# Editing a minibinder against a Pontibrevibacter nitratireducens ATPase

The target is an ATPase from Pontibrevibacter nitratireducens, possibly just one of its domains.

Target sequence: MSEWKKKRFWGDASVTRGEDGFSVALDGRAIRTPGKSPLTVPTAALAQGIANEWQAQVDVIVPETMPLTRAANSAIDKVVPQRSAIVDMLVEYGDTDLLCYRADGPDSLVQEQAQNWEPHLEWAEQHLRAPLLRIVGLVPHPQPVTSLSVLREATEALDPFTLTAFHDFVTLPGSLVLGFALLEGRIDPDEAVRLSELDALWQERFWGADDEAVENRARKATALGHAYHFLKLTRERTV

Starting binder: SEEELEELIREEIEENIKSVEKKVEKVRENPDDPELAERFVEYLKVNLQLFILRLKQIIKTGGLFFDDEYLDE

A model of the two together, with the target as the first chain:
Amino acid sequence: MSEWKKKRFWGDASVTRGEDGFSVALDGRAIRTPGKSPLTVPTAALAQGIANEWQAQVDVIVPETMPLTRAANSAIDKVVPQRSAIVDMLVEYGDTDLLCYRADGPDSLVQEQAQNWEPHLEWAEQHLRAPLLRIVGLVPHPQPVTSLSVLREATEALDPFTLTAFHDFVTLPGSLVLGFALLEGRIDPDEAVRLSELDALWQERFWGADDEAVENRARKATALGHAYHFLKLTRERTV
Amino acid sequence: SEEELEELIREEIEENIKSVEKKVEKVRENPDDPELAERFVEYLKVNLQLFILRLKQIIKTGGLFFDDEYLDE
Repeated sequence: MSEWKKKRFWGDASVTRGEDGFSVALDGRAIRTPGKSPLTVPTAALAQGIANEWQAQVDVIVPETMPLTRAANSAIDKVVPQRSAIVDMLVEYGDTDLLCYRADGPDSLVQEQAQNWEPHLEWAEQHLRAPLLRIVGLVPHPQPVTSLSVLREATEALDPFTLTAFHDFVTLPGSLVLGFALLEGRIDPDEAVRLSELDALWQERFWGADDEAVENRARKATALGHAYHFLKLTRERTV
Repeated sequence: SEEELEELIREEIEENIKSVEKKVEKVRENPDDPELAERFVEYLKVNLQLFILRLKQIIKTGGLFFDDEYLDE
């Protein structure tokens, strides 16, 4: 939480339309990203969501209540200038995809992983044309170059704002496949958390959960929910 | 940066050690429970696999992550 850093100084936060998209103005003055770029977003719905966050501030600006603004800042300041590196990094999760690295025991965990993870890997094969190997044990094995190439092309096709949400969809669960499942609406954030925490939840049924583990899982769920909402607004058409 | 990568790795290791230590204490408090000892071995195997996977992800990404904590006007 940012302490006392800035106080609300505006009466109205509003959406403005320009040549290159939509922006937000505080009492008529357009806001900028931390990197000093215009905060311009591709849809009126996203701009309105951002304006609502600024309008909702009371006295002191509280950044953790402004996930849409922060995601737009990241899209503009981080994703646009580093697009190639971010695509490369995200596609690397294909080689370390959580769903592909299977327990060798006990049988109850092996079966639970198969029941929950196989459908998504089968979906990736059939719908994304990206079959992936299942690896048992600790030694990494490279995935088929052709499958990773297909997933790279799909990742490269995403606009910077969609790619910003996709980054969180991949990195928070630790799975490129779950990232695409979120992107295409096959699963929602709650299901992504459950699937990505399958082993931990299995352990907790016997050992109990640490407060830290519960808090971390809740933070993951919140972050995925914010990214999902950001994606929805980035795609929403104004009628 | 290399410094940010080392810090991420250190944090991951420290978190893992804390989790293992909590389970070790539970096993120590129940020395006559052989089923608990077997469950601890299961935990270690699964935990090691997850830990190695997370380290691979951190190393492959080079620590490239978004900083989305602050707003500046």

All structures here are computed, so every effect on binding is a prediction, not a measurement.

## K26V and Y43A

Binder K26 touches target W207 and hydrogen-bonds to its backbone, while binder Y43 lies against target Q203 and W207. What happens when both shrink?

Predicted binding is about the same, so the starting design remains the reference, the best so far. Both smaller residues still reach target W207, and binder N47 gains a hydrogen bond to target Q203, which may offset the losses.

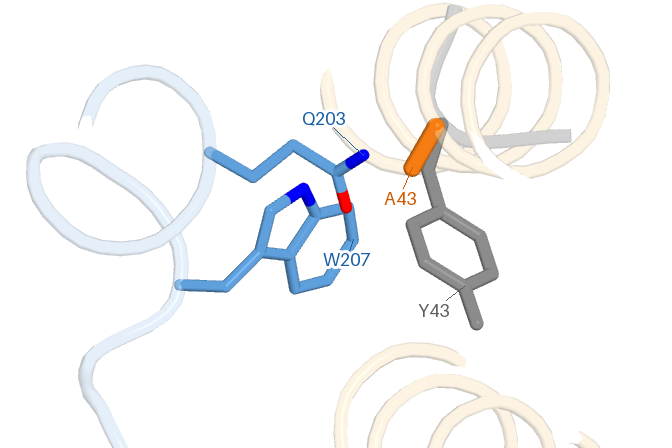
Y43A beside target Q203 and W207, with the old side chain gray, the new one orange and target residues blue. Here and below, any dashes link polar atoms that lie close in one sampled model; the description keeps to bonds found in a majority of the models.

## K23R and T61I

What comes of arginine for binder K23, which rests on target W207, and isoleucine for binder T61, which meets target M89 and Y93?

The mutant is a comparable predicted binder, and the reference stays. R23 adds a hydrogen bond to the target's G208 backbone and a salt bridge to its D210, while I61 keeps only target Y93. Gains and losses may cancel.

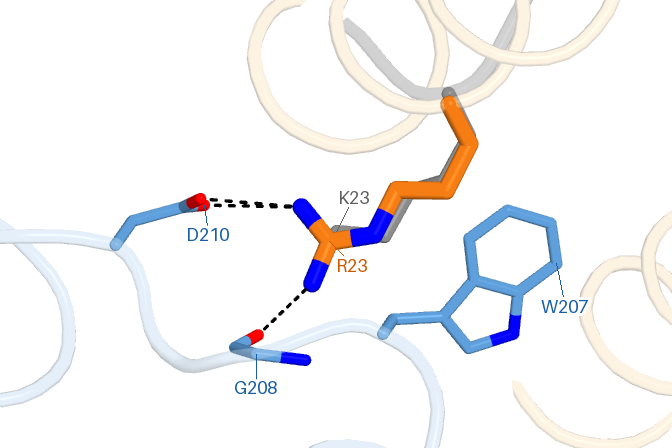
K23R near target W207, G208 and D210.

## Y43A and D68H

Does it matter if binder Y43 loses the ring touching target Q203 and W207, while binder D68, salt-bridged to target R70, becomes histidine?

Predicted stability hardly changes, and neither edit is kept. A43 only grazes its neighbors, and H68 meets target P34. New hydrogen bonds from binder K23 and N47 to target Q203 may compensate.

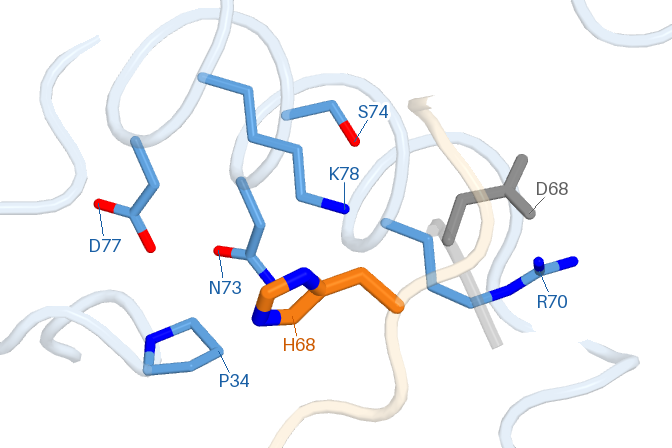
D68H among target P34, R70, N73 and D77.

## R39W, Q49W and K56I

Binder R39 leans on target F206 and W207, Q49 touches target L138, and K56 hydrogen-bonds to that leucine's backbone. How do hydrophobic replacements fare?

They are predicted to destabilize the complex severely and are dropped. The mutant cannot be placed reliably, so its contacts offer no explanation, though the tryptophans may be too bulky.

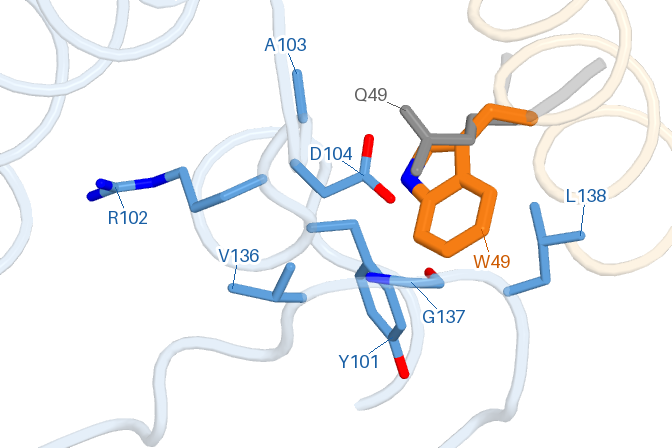
Q49W, overlaid on the earlier design's pose, near target Y101, G137 and L138.

## K23R, F40Q and L64V

Binder K23 and F40 both contact target W207, and L64, in the binder's tail, nestles against target I86 and M89. What do these edits bring?

The mutant is predicted to bind more weakly and is set aside. R23 hydrogen-bonds to target Q203 and Q40 still touches target W207, but V64 merely brushes target H167. Lost hydrophobic contact in the tail is one plausible cause.

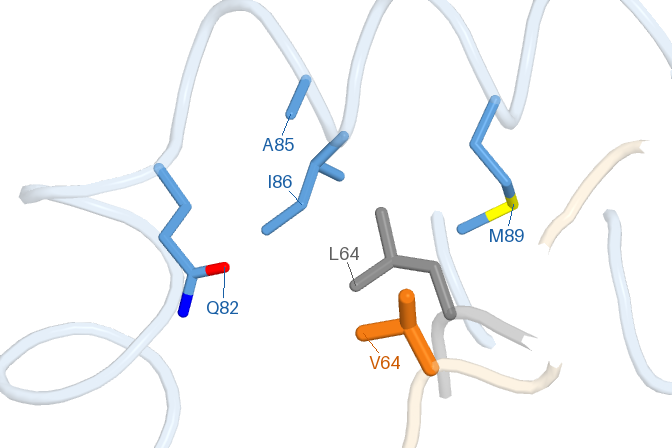
L64V beside target Q82, A85, I86 and M89.

## L36E, Q49F and E73D

Binder L36 covers target F206 and W207, Q49 meets target L138, and E73 touches target F9. What follows when they become glutamate, phenylalanine and aspartate?

This is a much poorer predicted binder, so the reference holds. E36 loses target F206 and D73 scarcely reaches target F9, although F49 adds target Y101. A carboxylate probably suits the aromatic patch badly, but its effect is not isolated.

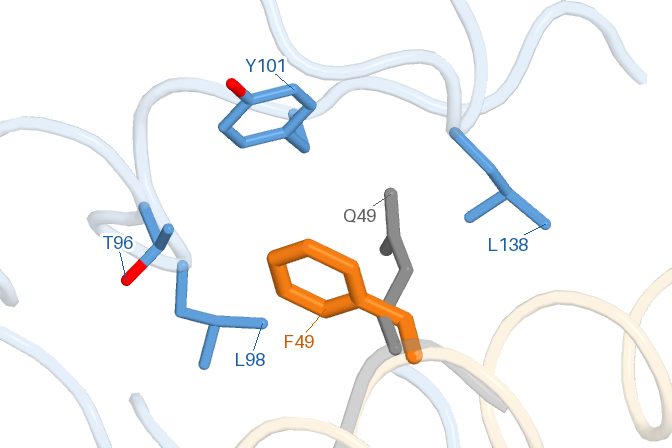
Q49F near target L98, Y101 and L138, with the old binder overlaid on the new pose.

## E15F, L36I and T61I

Binder E15 hydrogen-bonds to target N216, L36 sits on target F206 and W207, and T61 meets target M89 and Y93. What do a phenylalanine and two isoleucines do?

They are predicted to improve binding, and this mutant becomes the reference. F15 lies against target E212 and A213, I36 retains the aromatic contacts, and I61 only skims its neighbors. Binder Q49 gains a hydrogen bond to the target's G137 backbone. The new ring may help by covering helix surface, though the credit belongs to the set.

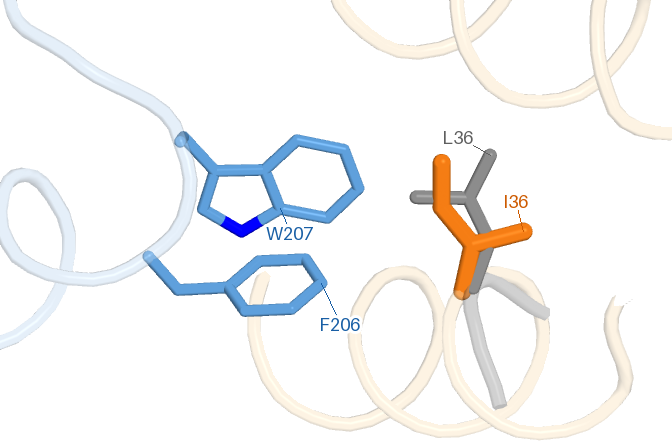
L36I against target F206 and W207.

## F15Y, F40M and K60Y

Binder F15 now touches target E212 and A213, F40 meets target W207, and K60 runs along target E92, Y93 and T96. What if all three change?

The edits are predicted to impair binding greatly and are discarded. No dependable bound arrangement emerges, leaving the cause unclear.

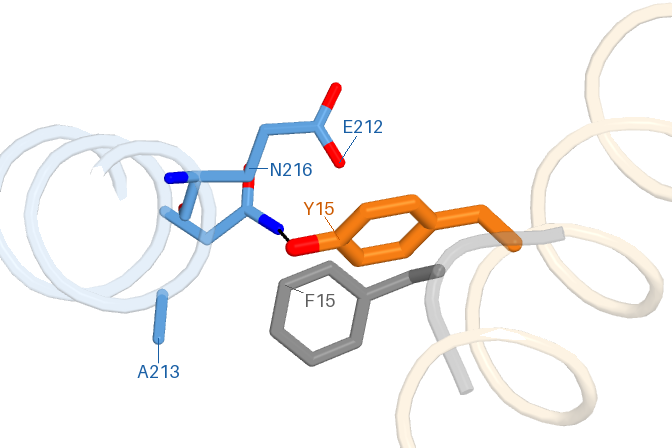
F15Y near target E212, A213 and N216.

## Y43D and E73V

How does the design respond to aspartate for binder Y43, against target Q203 and W207, and valine for binder E73, now against target W54?

The pair is predicted to stabilize the complex and is carried into the reference. D43 hydrogen-bonds to target W207, and V73 contacts target K6, F9 and W54. Binder K23 and N47 bond to target Q203, as they did in a neutral Y43A mutant. The gain may therefore come from aspartate accepting the indole's hydrogen bond, valine suiting aromatic neighbors, or both.

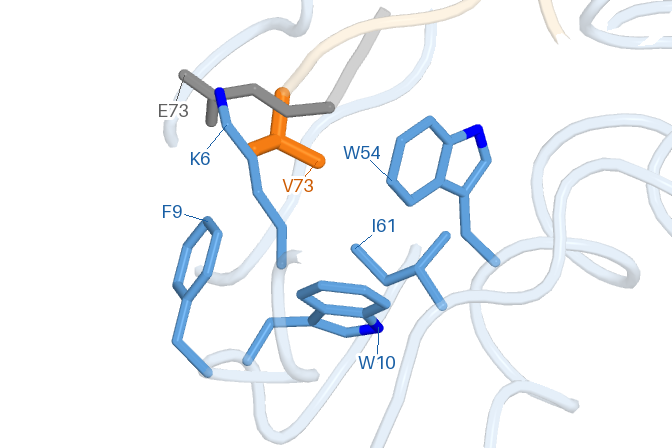
E73V among target K6, F9, W10 and W54.

## K23R and R39M

Binder K23 hydrogen-bonds to target Q203, and binder R39 spans target W202, F206 and W207. What is the effect of arginine and methionine, respectively?

The result is a poorer predicted binder, which is not kept. R23 loses the hydrogen bond, while M39 preserves the aromatic contacts. Binder E42 now sits near target D104, a repulsion that R39's positive charge may have eased.

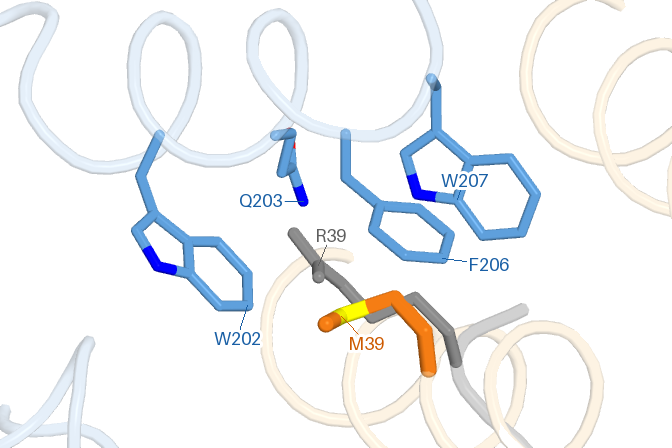
R39M beside target W202, F206 and W207.

## R39M, Q49R and K56T

Binder R39 lies on the aromatic patch, Q49 engages target G137 and L138, and K56 touches target T96. What happens with methionine, arginine and threonine there?

The combination is predicted to impair binding, leaving the reference unchanged. M39 and T56 keep their partners, and R49 forms a salt bridge with target D199. Hydrogen bonds to target G137, G174 and Q203 disappear, perhaps outweighing that bridge.

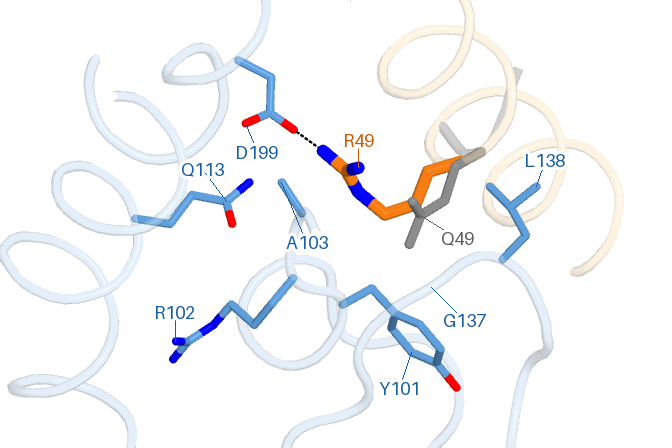
Q49R among target Y101, G137, L138 and D199.

## R39M and D68H

What if R39M, on the aromatic patch, is paired with histidine for binder D68, whose backbone hydrogen-bonds to target R70?

The mutant is predicted to bind more weakly and is dropped. H68 adds hydrogen bonds to target S74 and D168, but binder F15 loses its contacts and binder E42 again approaches target D104. Suspicion falls on the missing arginine, although R39M never appears alone.

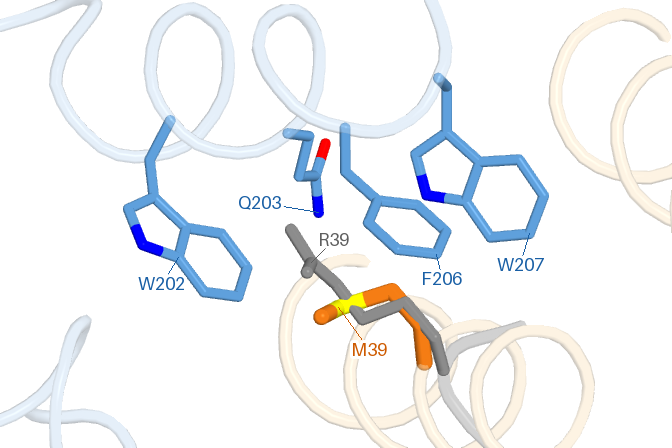
R39M near target W202, Q203, F206 and W207.

## Q49K and D68Y

Binder Q49 bonds to the target's G137 backbone, and the backbone of binder D68 bonds to target R70. How do lysine and tyrosine compare?

They are predicted to destabilize the complex, so the reference stands. K49 bonds to the target's Y101 backbone and pairs with its D199, while Y68 makes little contact. Binder L50 loses target D199, so the salt bridge may come at the expense of packing.

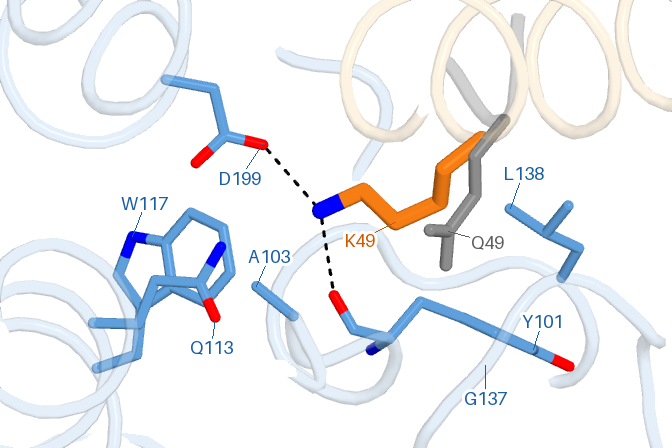
Q49K near target Y101, G137, L138 and D199.

## K23R, V46I and D68H

Binder K23 engages target Q203 and W207, V46 sits against target L109 and D199, and D68 bonds to target R70. What do larger side chains change?

Predicted binding stays roughly level, and the edits are not adopted. R23 keeps its partners, I46 adds target W202, and H68 bonds to target S74 instead. Small losses elsewhere may balance the gains.

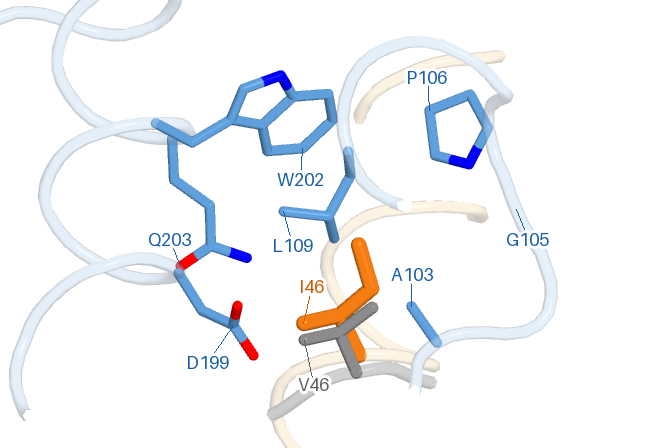
V46I among target L109, D199 and W202.

## K22N, K23Q and R39Y

Binder K22 forms a salt bridge with target D210, K23 bonds to target Q203, and R39 covers the aromatic patch. What if all three become neutral?

The mutant is predicted to bind far more weakly and is rejected. N22 loses the bridge, Q23 loses the hydrogen bond, and Y39 no longer reaches target W207. Long, positive side chains probably suit this aromatic and acidic surface better.

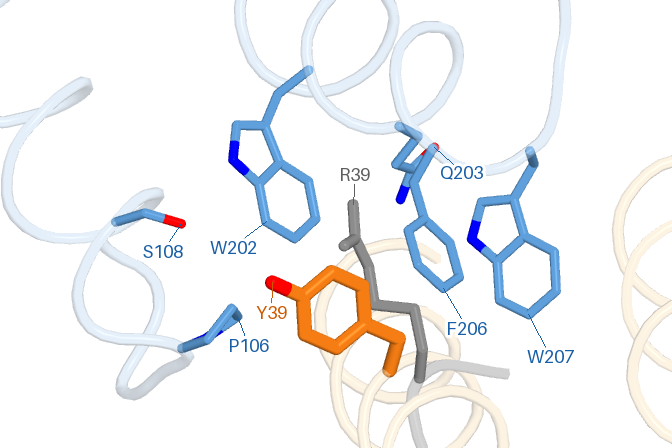
R39Y beside target W202, F206 and W207.

## The design with E15F, L36I, Y43D, T61I and E73V

Which design comes out ahead? The last reference, carrying these five edits, is a far better predicted binder than the start.

Final binder: SEEELEELIREEIEFNIKSVEKKVEKVRENPDDPEIAERFVEDLKVNLQLFILRLKQIIKIGGLFFDDEYLDV

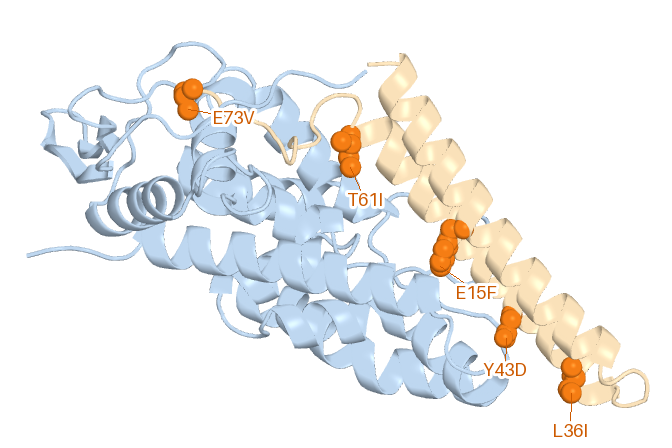
The final complex, with the target pale blue, the binder pale orange and side chains changed from the start as orange spheres.

## What does this target want from a binder?

The predictions favor covering target W202, F206 and W207 with hydrophobic binder residues at 36 and 40 and arginine at 39. Polar partners complete this region: binder D43 for target W207, binder K23 and N47 for target Q203, and binder K22 for target D210.

Elsewhere, they favor phenylalanine at binder position 15, glutamine at 49, leucine at 64 and valine at 73. The unedited binder residues L53, Q57, F66 and Y70 also carry the modelled interface.

They argue against removing the positive charge at binder position 39, placing aromatic or positive residues at 49, putting an acid at 36, replacing F40 or shortening L64. Each warning is an inference from combined edits. An added salt bridge or hydrogen bond does not ensure tighter predicted binding, so weigh it against the contacts lost.